Designing an antibody Fv against density-regulated protein

Target, density-regulated protein from Bilateria (possibly a single domain): FFSFIGGRGQIKQKKKTVPQKVTIAKIPRAKKKYVTRVCGLATFDIELKEAQRFFAQKFSCGASVTAEDEIIIQGDFTDDIIDVIQEKWPEVDDDSIDDLGEVKK

Starting antibody Fv: VH: EVQLVESGGGVVQPGRSLRLSCAASGFTISDNDVHWVRQAPGRGLEWVAVIEDDGGEKHYVDSVKGRFTISRDNSKNTLYLQMNSLRAEDTAVYFCASLPERQPGLREYWGQGTLVTVSS VL: DIQMTQSPSSLSASVGDRVTITCRASQSIDSLLNWYQQKPGKAPNLLIFAASYLQSGVPSRFSGSGSGTEFTLTISSLQPEDFAAYYCLQLYSDTYTFGQGTRLEIK

Modelled complex:
């Protein structure tokens, strides 16, 4: 849970108490219209309002925090969003992010 | 700030024509599906028409097909509803609405409506 | 055409009550259903999209559920500002269809 640079204790560490995992899903909202659901960014201590702004700017679209650890992005960005997340937050690695595909309700 | 403002409503005799306008600000009409929805006095909502962002496809409720035409003017960022051969049952408040594709906060935006009264 | 049937058509309730409004589709529409609130003289306001997702700024006492042909809007503890008309809308086909509406009145 921690790392050293040349010795003990110069790096602030946060004790991990929950699994760090991000999920991506594509949710239909109308015929041929989708939203992209991103859950779990808070498990990486990413502030959801900052992420909301970043996604809205990056994709030129609406984004909203809609639940405790959930961001909804207007449009289908499931092809691009994993790379976008990992480029901005490299700590979200491949093993920590799952694309759930289309989730029907 | 996103606004949709309808205009062009009024009193008109049956068989005549009227053109409604919906001026948009804060977003681009051509980048979004934009709809007309109407409500007859004391009645429920009825969806009327859409012009889609993808290729500009148009769809209409059956009762207005062949009489109404939805269109847009991108240079004025304005949606139109051309209403021909008006009937008494077309009397309603007409709303324009954008189901957001590229809008902040996943908000659906509606105008306040414009009243069309078709009577002799 | 996909027909949407709401029930009840009208409903009287007291502040604090739990209220349920239902919508039935004439064929499966998956979860492609919105719920709207409309107050007199105003444009409709989106409450729920994709059957169960709460629109930004809508109070958490509103919830939606269902898929296929049966859908419900629930208000868990009715507030004075909730007295309004409510509509479902199917967004499954190229042409959309509202339910006929439910008028929620105070009593």

The site lay across target strands carrying Ile27 to Ala30, Val35, Ile72 and Gln74, flanked by a basic stretch, Lys31 to Lys33, and a loop from Ser60 to Gly62. Numbering is sequential along each chain and follows no antibody scheme. All structures and changes in binding described here came from computation, not experiment.

At the start, heavy-chain Asp33 and Asp53 formed salt bridges with target Lys33, as did heavy-chain Glu101 with target Arg29 and light-chain Asp94 with target Lys31. CDR-H3 added backbone hydrogen bonds, while heavy-chain Leu106 and light-chain Leu32, Phe49, Tyr53 and Leu91 supplied packing. Each variant was built on, and compared with, the best design so far, called the working design.

1. Heavy-chain P100K, in CDR-H3, was computed to be strongly unfavorable. The proline's backbone had hydrogen-bonded to target Gln74, but the variant could not be placed reliably on the target. Proline may have held the loop in shape, or lysine may have been repelled by nearby target Arg29. The starting sequence remained the working design.

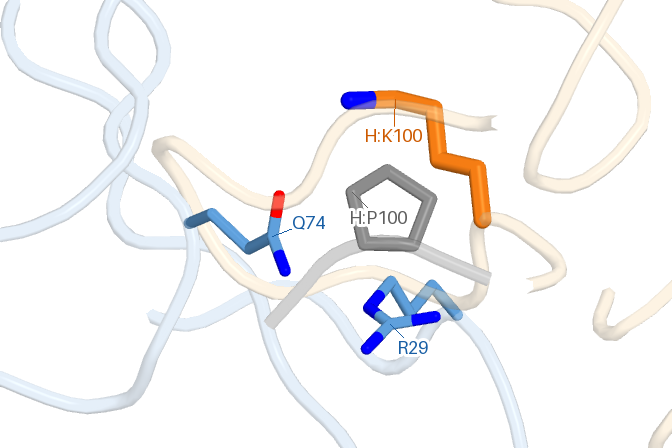
Heavy-chain P100K overlaid on the earlier pose, with the old side chain gray, the new one orange, and target Arg29 and Gln74 blue. Here and below, any dashes link polar atoms that lie close in one sampled model; some don't hold up in repeat predictions, and the text doesn't count them.

2. Heavy-chain G105E in CDR-H3 and light-chain S93D in CDR-L3 increased predicted affinity, and both were kept. Glu105, like the glycine, only grazed the target, and Asp93 made no lasting contact. Heavy-chain Leu106 and light-chain Tyr53 gained packing, while light-chain Leu91 lost a backbone hydrogen bond to target Lys31. Extra negative charge may have suited this basic site, though neither swap was tested alone.

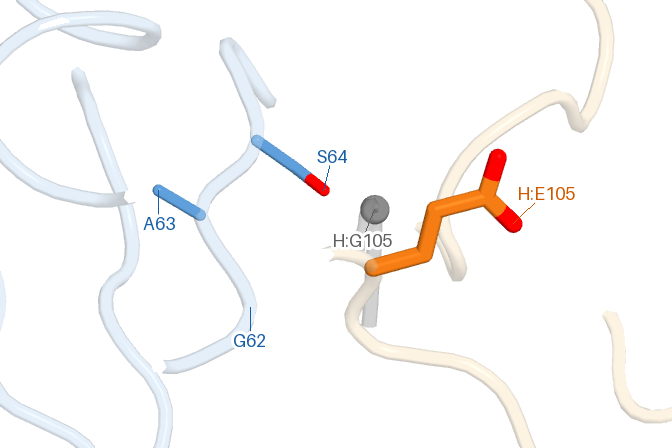
Heavy-chain G105E beside target Gly62, Ala63 and Ser64.

3. Light-chain Y92G, in CDR-L3, brought a predicted gain and joined the working design. Neither residue held a steady contact with the target, so the effect was probably indirect. In the heavy chain, Arg102 now rested against target Ser60 and the Leu106 backbone hydrogen-bonded to target Ser64. Removing the ring perhaps let the loops settle differently.

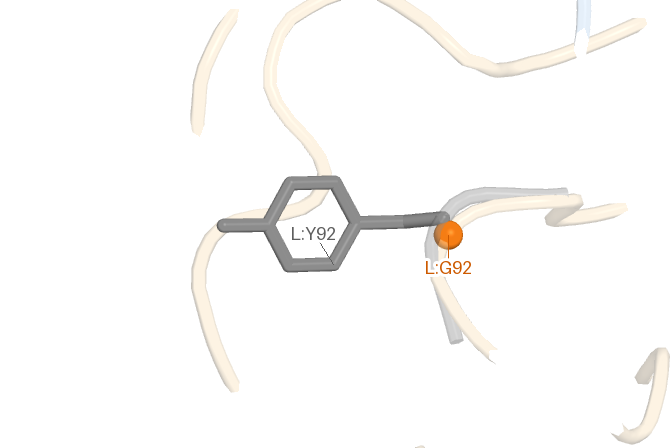
Light-chain Y92G, with no target residue near enough to draw.

4. With light-chain L32I in CDR-L1 and Y53R in CDR-L2, predicted affinity decreased sharply. Ile32 preserved leucine's contacts with target Pro28 to Ala30. Tyr53 had covered target Ile27, Arg37, Glu70 and Ile72 and hydrogen-bonded to Arg37. Arginine formed a salt bridge with Glu70, but left Ile72 and put a positive charge beside Arg37. Losing the ring's broad fit was a plausible cause, and the pair was dropped.

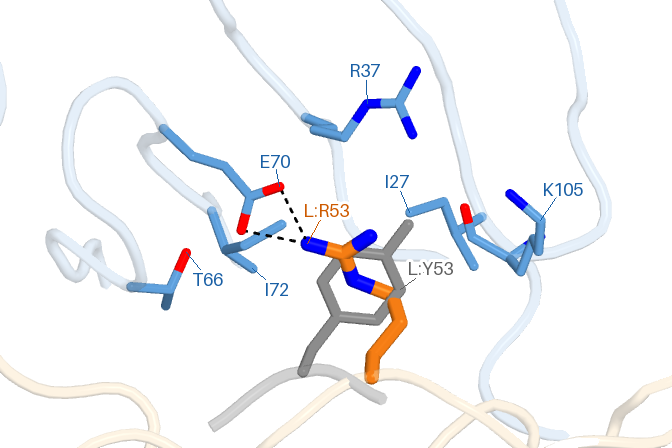
Light-chain Y53R among target Ile27, Arg37, Glu70, Ile72 and Lys105.

5. Light-chain S56W in CDR-L2 and G92P in CDR-L3 were computed to be unfavorable together and were not kept. Despite its size, tryptophan only brushed target Ala63 and Ser64, little more than serine had done, and position 92 still had no stable contact. The CDR-H3 contacts gained in variant 3 disappeared, possibly because proline constrained the neighboring CDR-L3.

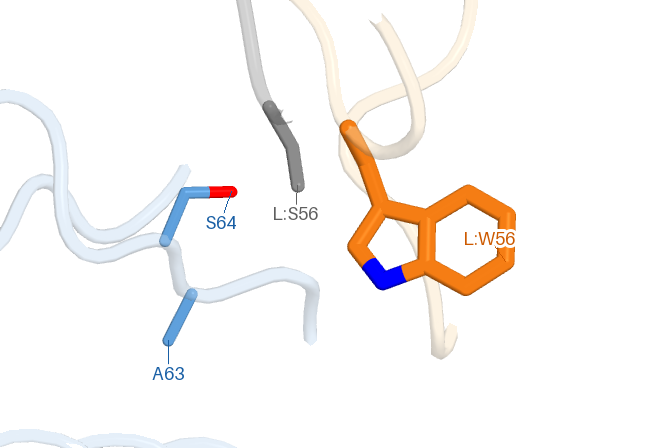
Light-chain S56W near target Ala63 and Ser64.

6. A large predicted loss followed light-chain A50H in CDR-L2 and L91I in CDR-L3. Ala50 had sat against target Arg29, with Leu91 skimming Arg29 to Lys31. The discarded variant yielded no dependable binding geometry, so crowding by the larger histidine was only a guess.

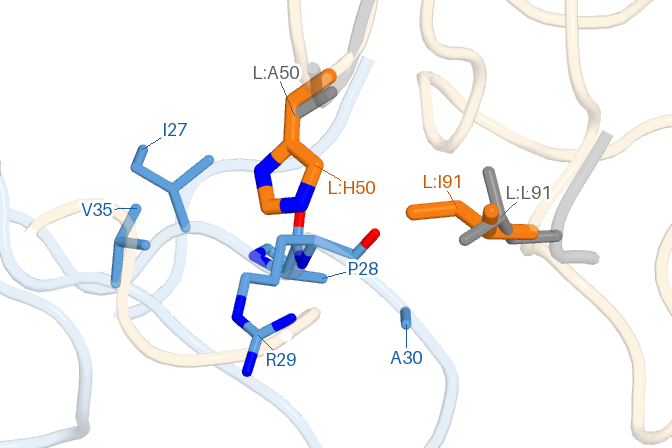
Light-chain A50H and L91I overlaid on the earlier pose, with target Ile27 to Ala30 and Val35.

7. Light-chain D30Y in CDR-L1, paired with light-chain S56L, greatly decreased predicted affinity and was set aside. Asp30 had lain at the edge of target Lys104, whereas tyrosine packed against Lys105. Position 56 stayed peripheral, and CDR-H3 lost its contacts with target Ser60 and Ser64. Removing an acid near two lysines may have cost more than the new packing returned.

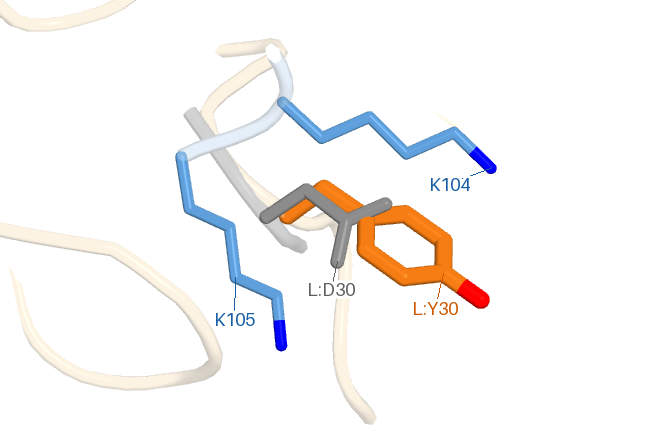
Light-chain D30Y beside target Lys104 and Lys105.

8. On its own, heavy-chain Q103P in CDR-H3 was computed to be highly unfavorable and was not adopted. Gln103 had shared a backbone hydrogen bond with target Gly62. Proline, which has no backbone NH and restricts the chain, instead lay against target Ser60 and Cys61. Heavy-chain Leu106 also lost its bond to target Ser64, so in this setting the packing apparently did not repay the lost bonds.

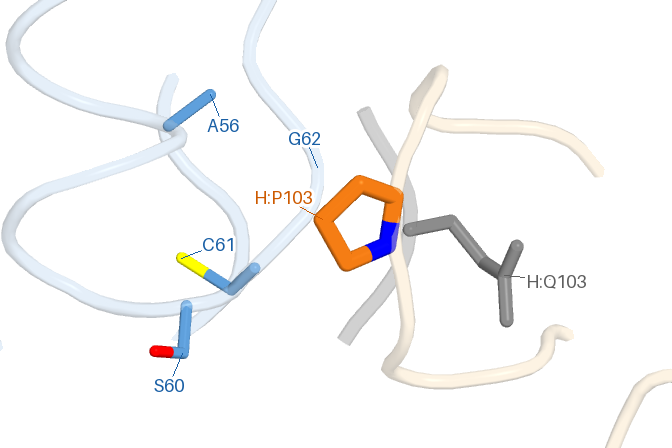
Heavy-chain Q103P with target Ala56, Ser60, Cys61 and Gly62.

9. Heavy-chain R102Q, in CDR-H3, left predicted affinity essentially unchanged. Glutamine scarcely reached target Ser60, where arginine had packed, while heavy-chain Glu101 gained salt bridges to target Arg29 and Lys33. Either these changes balanced or they mattered little. The working design retained Arg102.

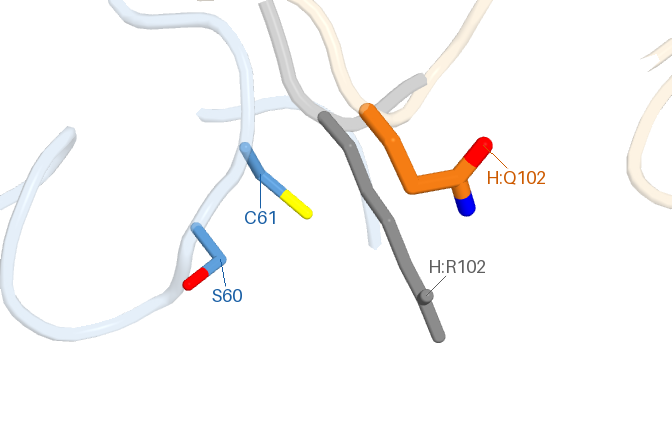
Heavy-chain R102Q near target Ser60 and Cys61.

10. Combining heavy-chain P100T and R102M produced a large predicted loss, and neither was retained. Pro100 had been only lightly touching target Gln74. Thr100 met target Ala30 and made a backbone hydrogen bond to Arg29, while Met102 left target Ser60 and made one to Gln74. However, the antibody shifted, breaking the CDR-H3 bonds to target Gly62 and Ser64. Like variant 1, this suggested a structural role for Pro100.

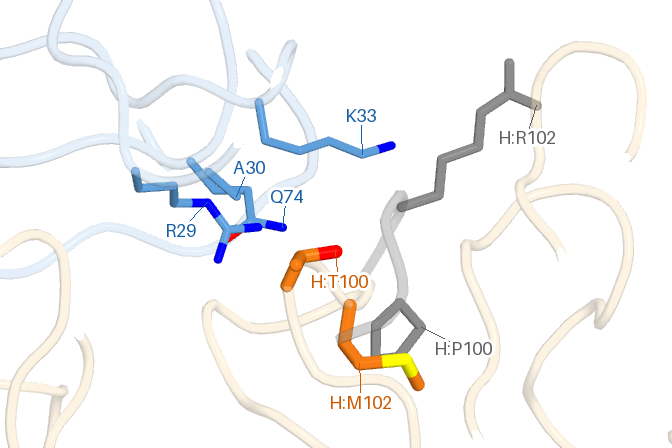
Heavy-chain P100T and R102M, with the old binder overlaid on the new pose beside target Arg29, Ala30, Lys33 and Gln74.

11. Heavy-chain Q103P with E105D decreased predicted affinity steeply, leaving the working design unchanged. Proline again gave up the backbone bond to target Gly62 and this time hardly met that loop. The shorter Asp105 lost glutamate's faint contact with target Gly62 to Ser64. Given variant 8, the proline alone could have accounted for the result.

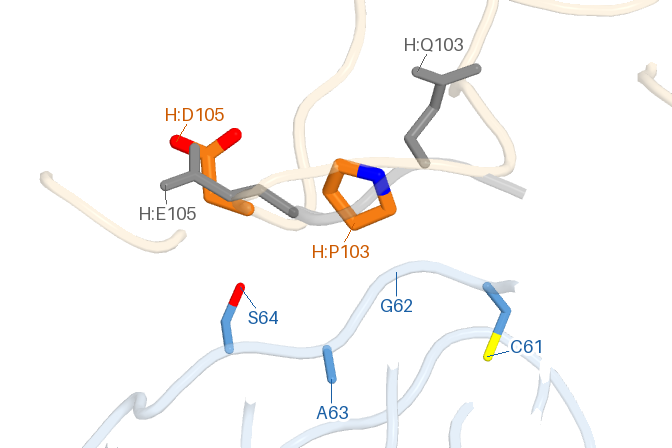
Heavy-chain Q103P and E105D along target Cys61 to Ser64.

12. Heavy-chain D53N in CDR-H2 and light-chain L91W were computed to be unfavorable and were dropped. Tryptophan covered target Pro28 to Lys31 more fully than leucine had. Neutral Asn53, however, lost the salt bridge to target Lys33, and the bridge from heavy-chain Asp33 went too. The added packing seemingly could not replace that charge pairing.

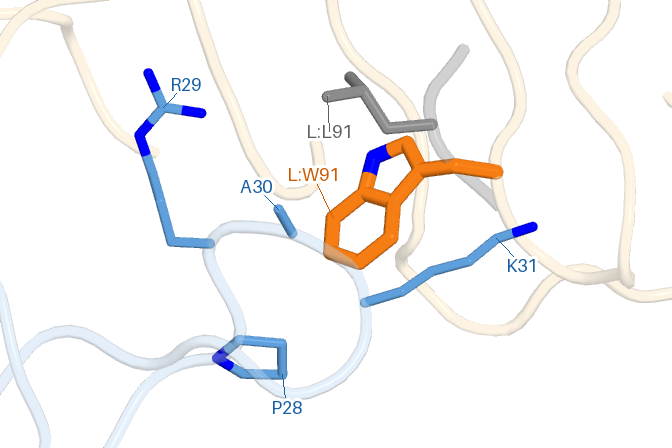
Light-chain L91W against target Pro28 to Lys31.

13. For heavy-chain P104R and E105K in CDR-H3, the predicted loss was large, and both were discarded. The Pro104 backbone had hydrogen-bonded to target Gln52, whereas arginine made only glancing contacts around target Ala56 and Gly62. Lys105 was as marginal as the glutamate before it. Adding positive charge against a basic target, while loosening the loop, probably contributed.

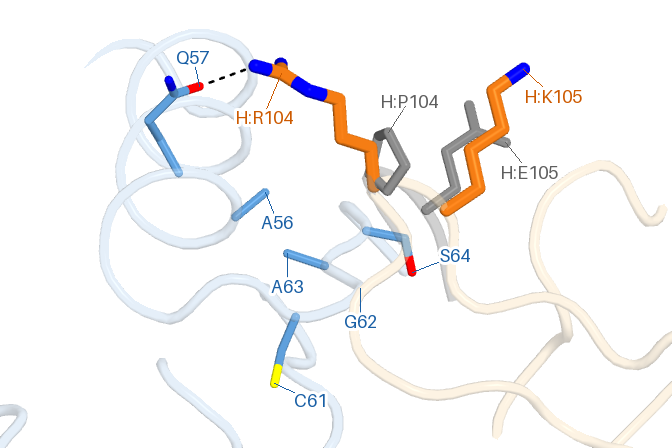
Heavy-chain P104R and E105K near target Ala56, Gln57 and Cys61 to Ser64.

14. Predicted affinity decreased with heavy-chain D33Y in CDR-H1 and light-chain G92Y, so neither was carried forward. Tyr33 replaced a salt bridge to target Lys33 with packing, although heavy-chain Glu57 found a bridge to target Lys32. Tyr92 again made no steady contact, but it reversed the predicted gain of variant 3, so either swap could have been responsible.

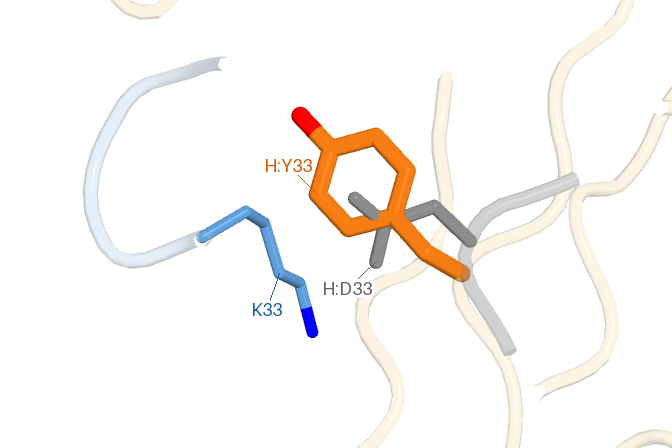
Heavy-chain D33Y beside target Lys33.

15. Light-chain L91D alone was computed to be very unfavorable and was rejected. Aspartate packed against target Ala30, which leucine had only skimmed, but formed no salt bridge with Arg29 or Lys31. The CDR-H3 contacts with target Ser60 and Ser64 also vanished. A partly buried, unpaired charge is costly, which may explain why this acid did not suit even a basic site.

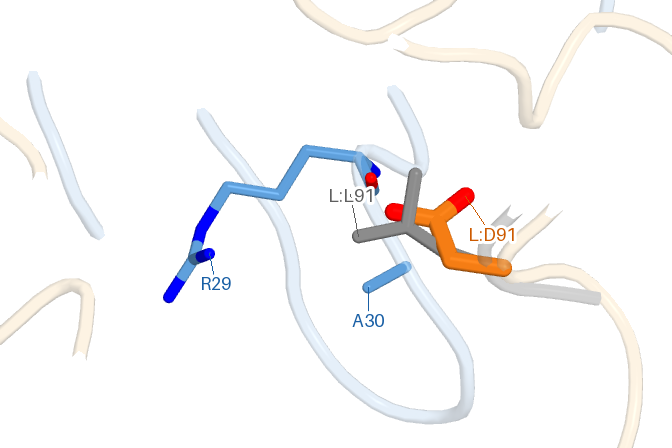
Light-chain L91D next to target Arg29 and Ala30.

16. Heavy-chain L106M, in CDR-H3, increased predicted affinity and entered the working design. Leucine had packed against target Gln74 and bonded through its backbone to Ser64. Methionine gave up that bond but reached target Arg29 and Val35 as well as Gln74, and heavy-chain Glu101 regained its salt bridge to Arg29. The longer, unbranched side chain probably fitted the strand surface better.

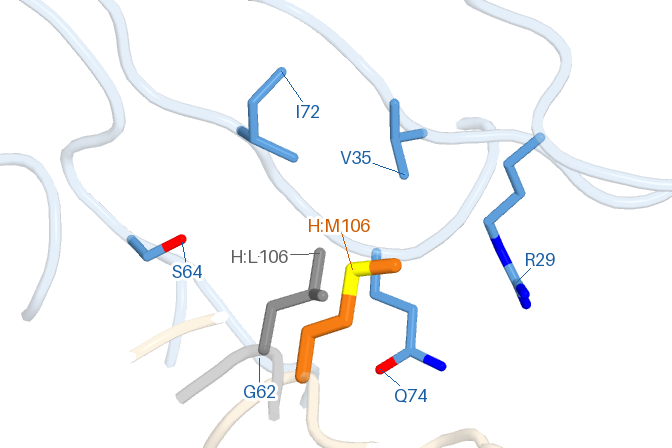
Heavy-chain L106M among target Arg29, Val35, Ser64 and Gln74.

17. Light-chain L32H in CDR-L1 and L54I in CDR-L2 gave a large predicted loss and were abandoned. Leu32 had lain across target Pro28 to Ala30, whereas Leu54 had merely grazed target Thr66. No trustworthy complex emerged for the variant. Putting polar histidine at a hydrophobic contact seemed the likelier cause, but the swaps were not separated.

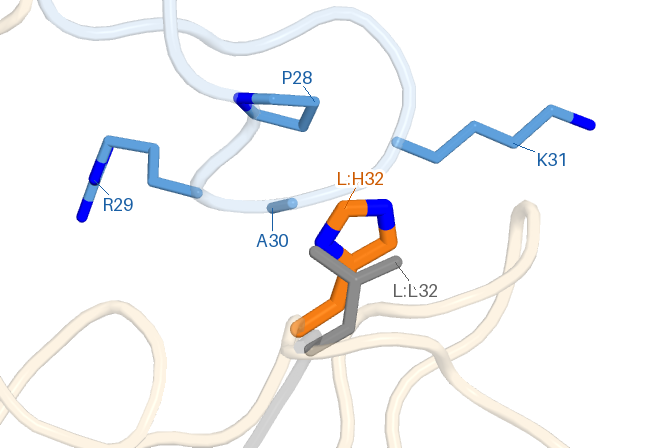
Light-chain L32H with target Pro28 to Lys31.

18. Heavy-chain Q103P with light-chain S52R in CDR-L2 was computed to be favorable, and both were kept. Pro103 again lost the bond to target Gly62, but now nestled against Ala56, Ser60 and Cys61. New backbone hydrogen bonds joined heavy-chain Pro104 to target Ala63 and heavy-chain Leu99 to target Gln74. Where Ser52 had made no lasting contact, arginine formed a salt bridge with target Glu70, despite nearby Arg37. Arg52 may have outweighed a costly proline, or the loop, now carrying Met106, may have accommodated it better than in variants 8 and 11.

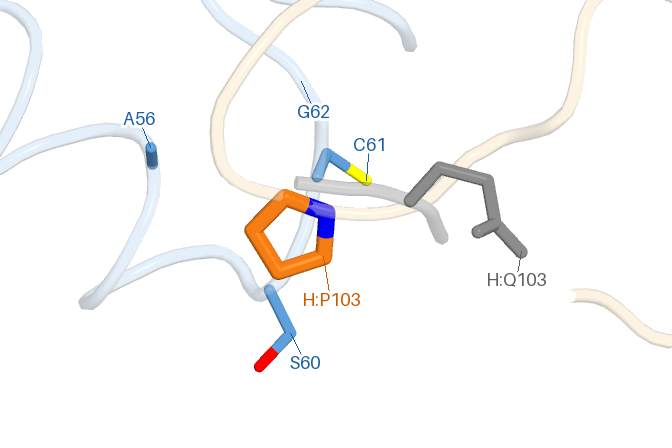
Heavy-chain Q103P beside target Ala56, Ser60, Cys61 and Gly62.

Variant 18 was the best design overall, with a large predicted gain over the start. It carried heavy-chain Q103P, G105E and L106M, and light-chain S52R, Y92G and S93D.

Final design: VH: EVQLVESGGGVVQPGRSLRLSCAASGFTISDNDVHWVRQAPGRGLEWVAVIEDDGGEKHYVDSVKGRFTISRDNSKNTLYLQMNSLRAEDTAVYFCASLPERPPEMREYWGQGTLVTVSS VL: DIQMTQSPSSLSASVGDRVTITCRASQSIDSLLNWYQQKPGKAPNLLIFAARYLQSGVPSRFSGSGSGTEFTLTISSLQPEDFAAYYCLQLGDDTYTFGQGTRLEIK

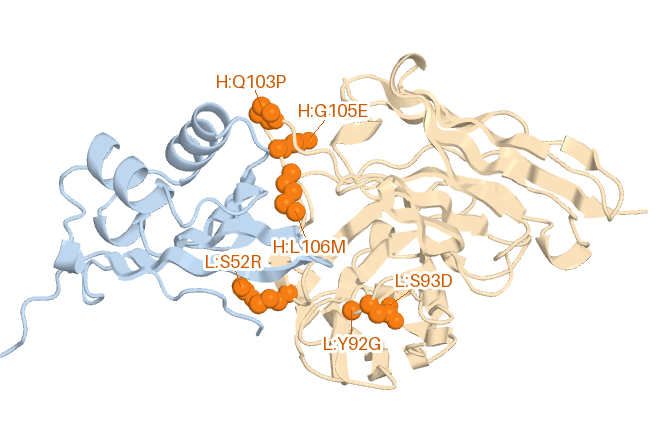
The whole final complex, with the target pale blue, the binder pale orange and side chains that differ from the start as orange spheres.

The predictions favored acidic side chains facing the target's basic stretch. In the final model, heavy-chain Asp33 and Asp53 paired with target Lys33, heavy-chain Asp54 with Lys32, heavy-chain Glu57 and light-chain Asp94 with Lys31, and heavy-chain Glu101 with Arg29. Over the strands they favored hydrophobic packing: flexible methionine at heavy-chain 106, alongside light-chain Leu32, aromatic Phe49 and Tyr53, small Ala50 and nonpolar Leu91. Loop shape also appeared to matter, with proline preferred at heavy-chain 100 and glycine at light-chain 92.

The predictions disfavored variants that added positive charge to CDR-H3, removed the acids around target Lys33, put an acid at light-chain 91 or replaced the ring at light-chain 53. Proline at heavy-chain 103 was favored only in company with heavy-chain Met106 and light-chain Arg52, which had an acidic partner in target Glu70. Extra contact was not enough in itself, since several variants with bulkier side chains touched new target residues and still lost predicted affinity.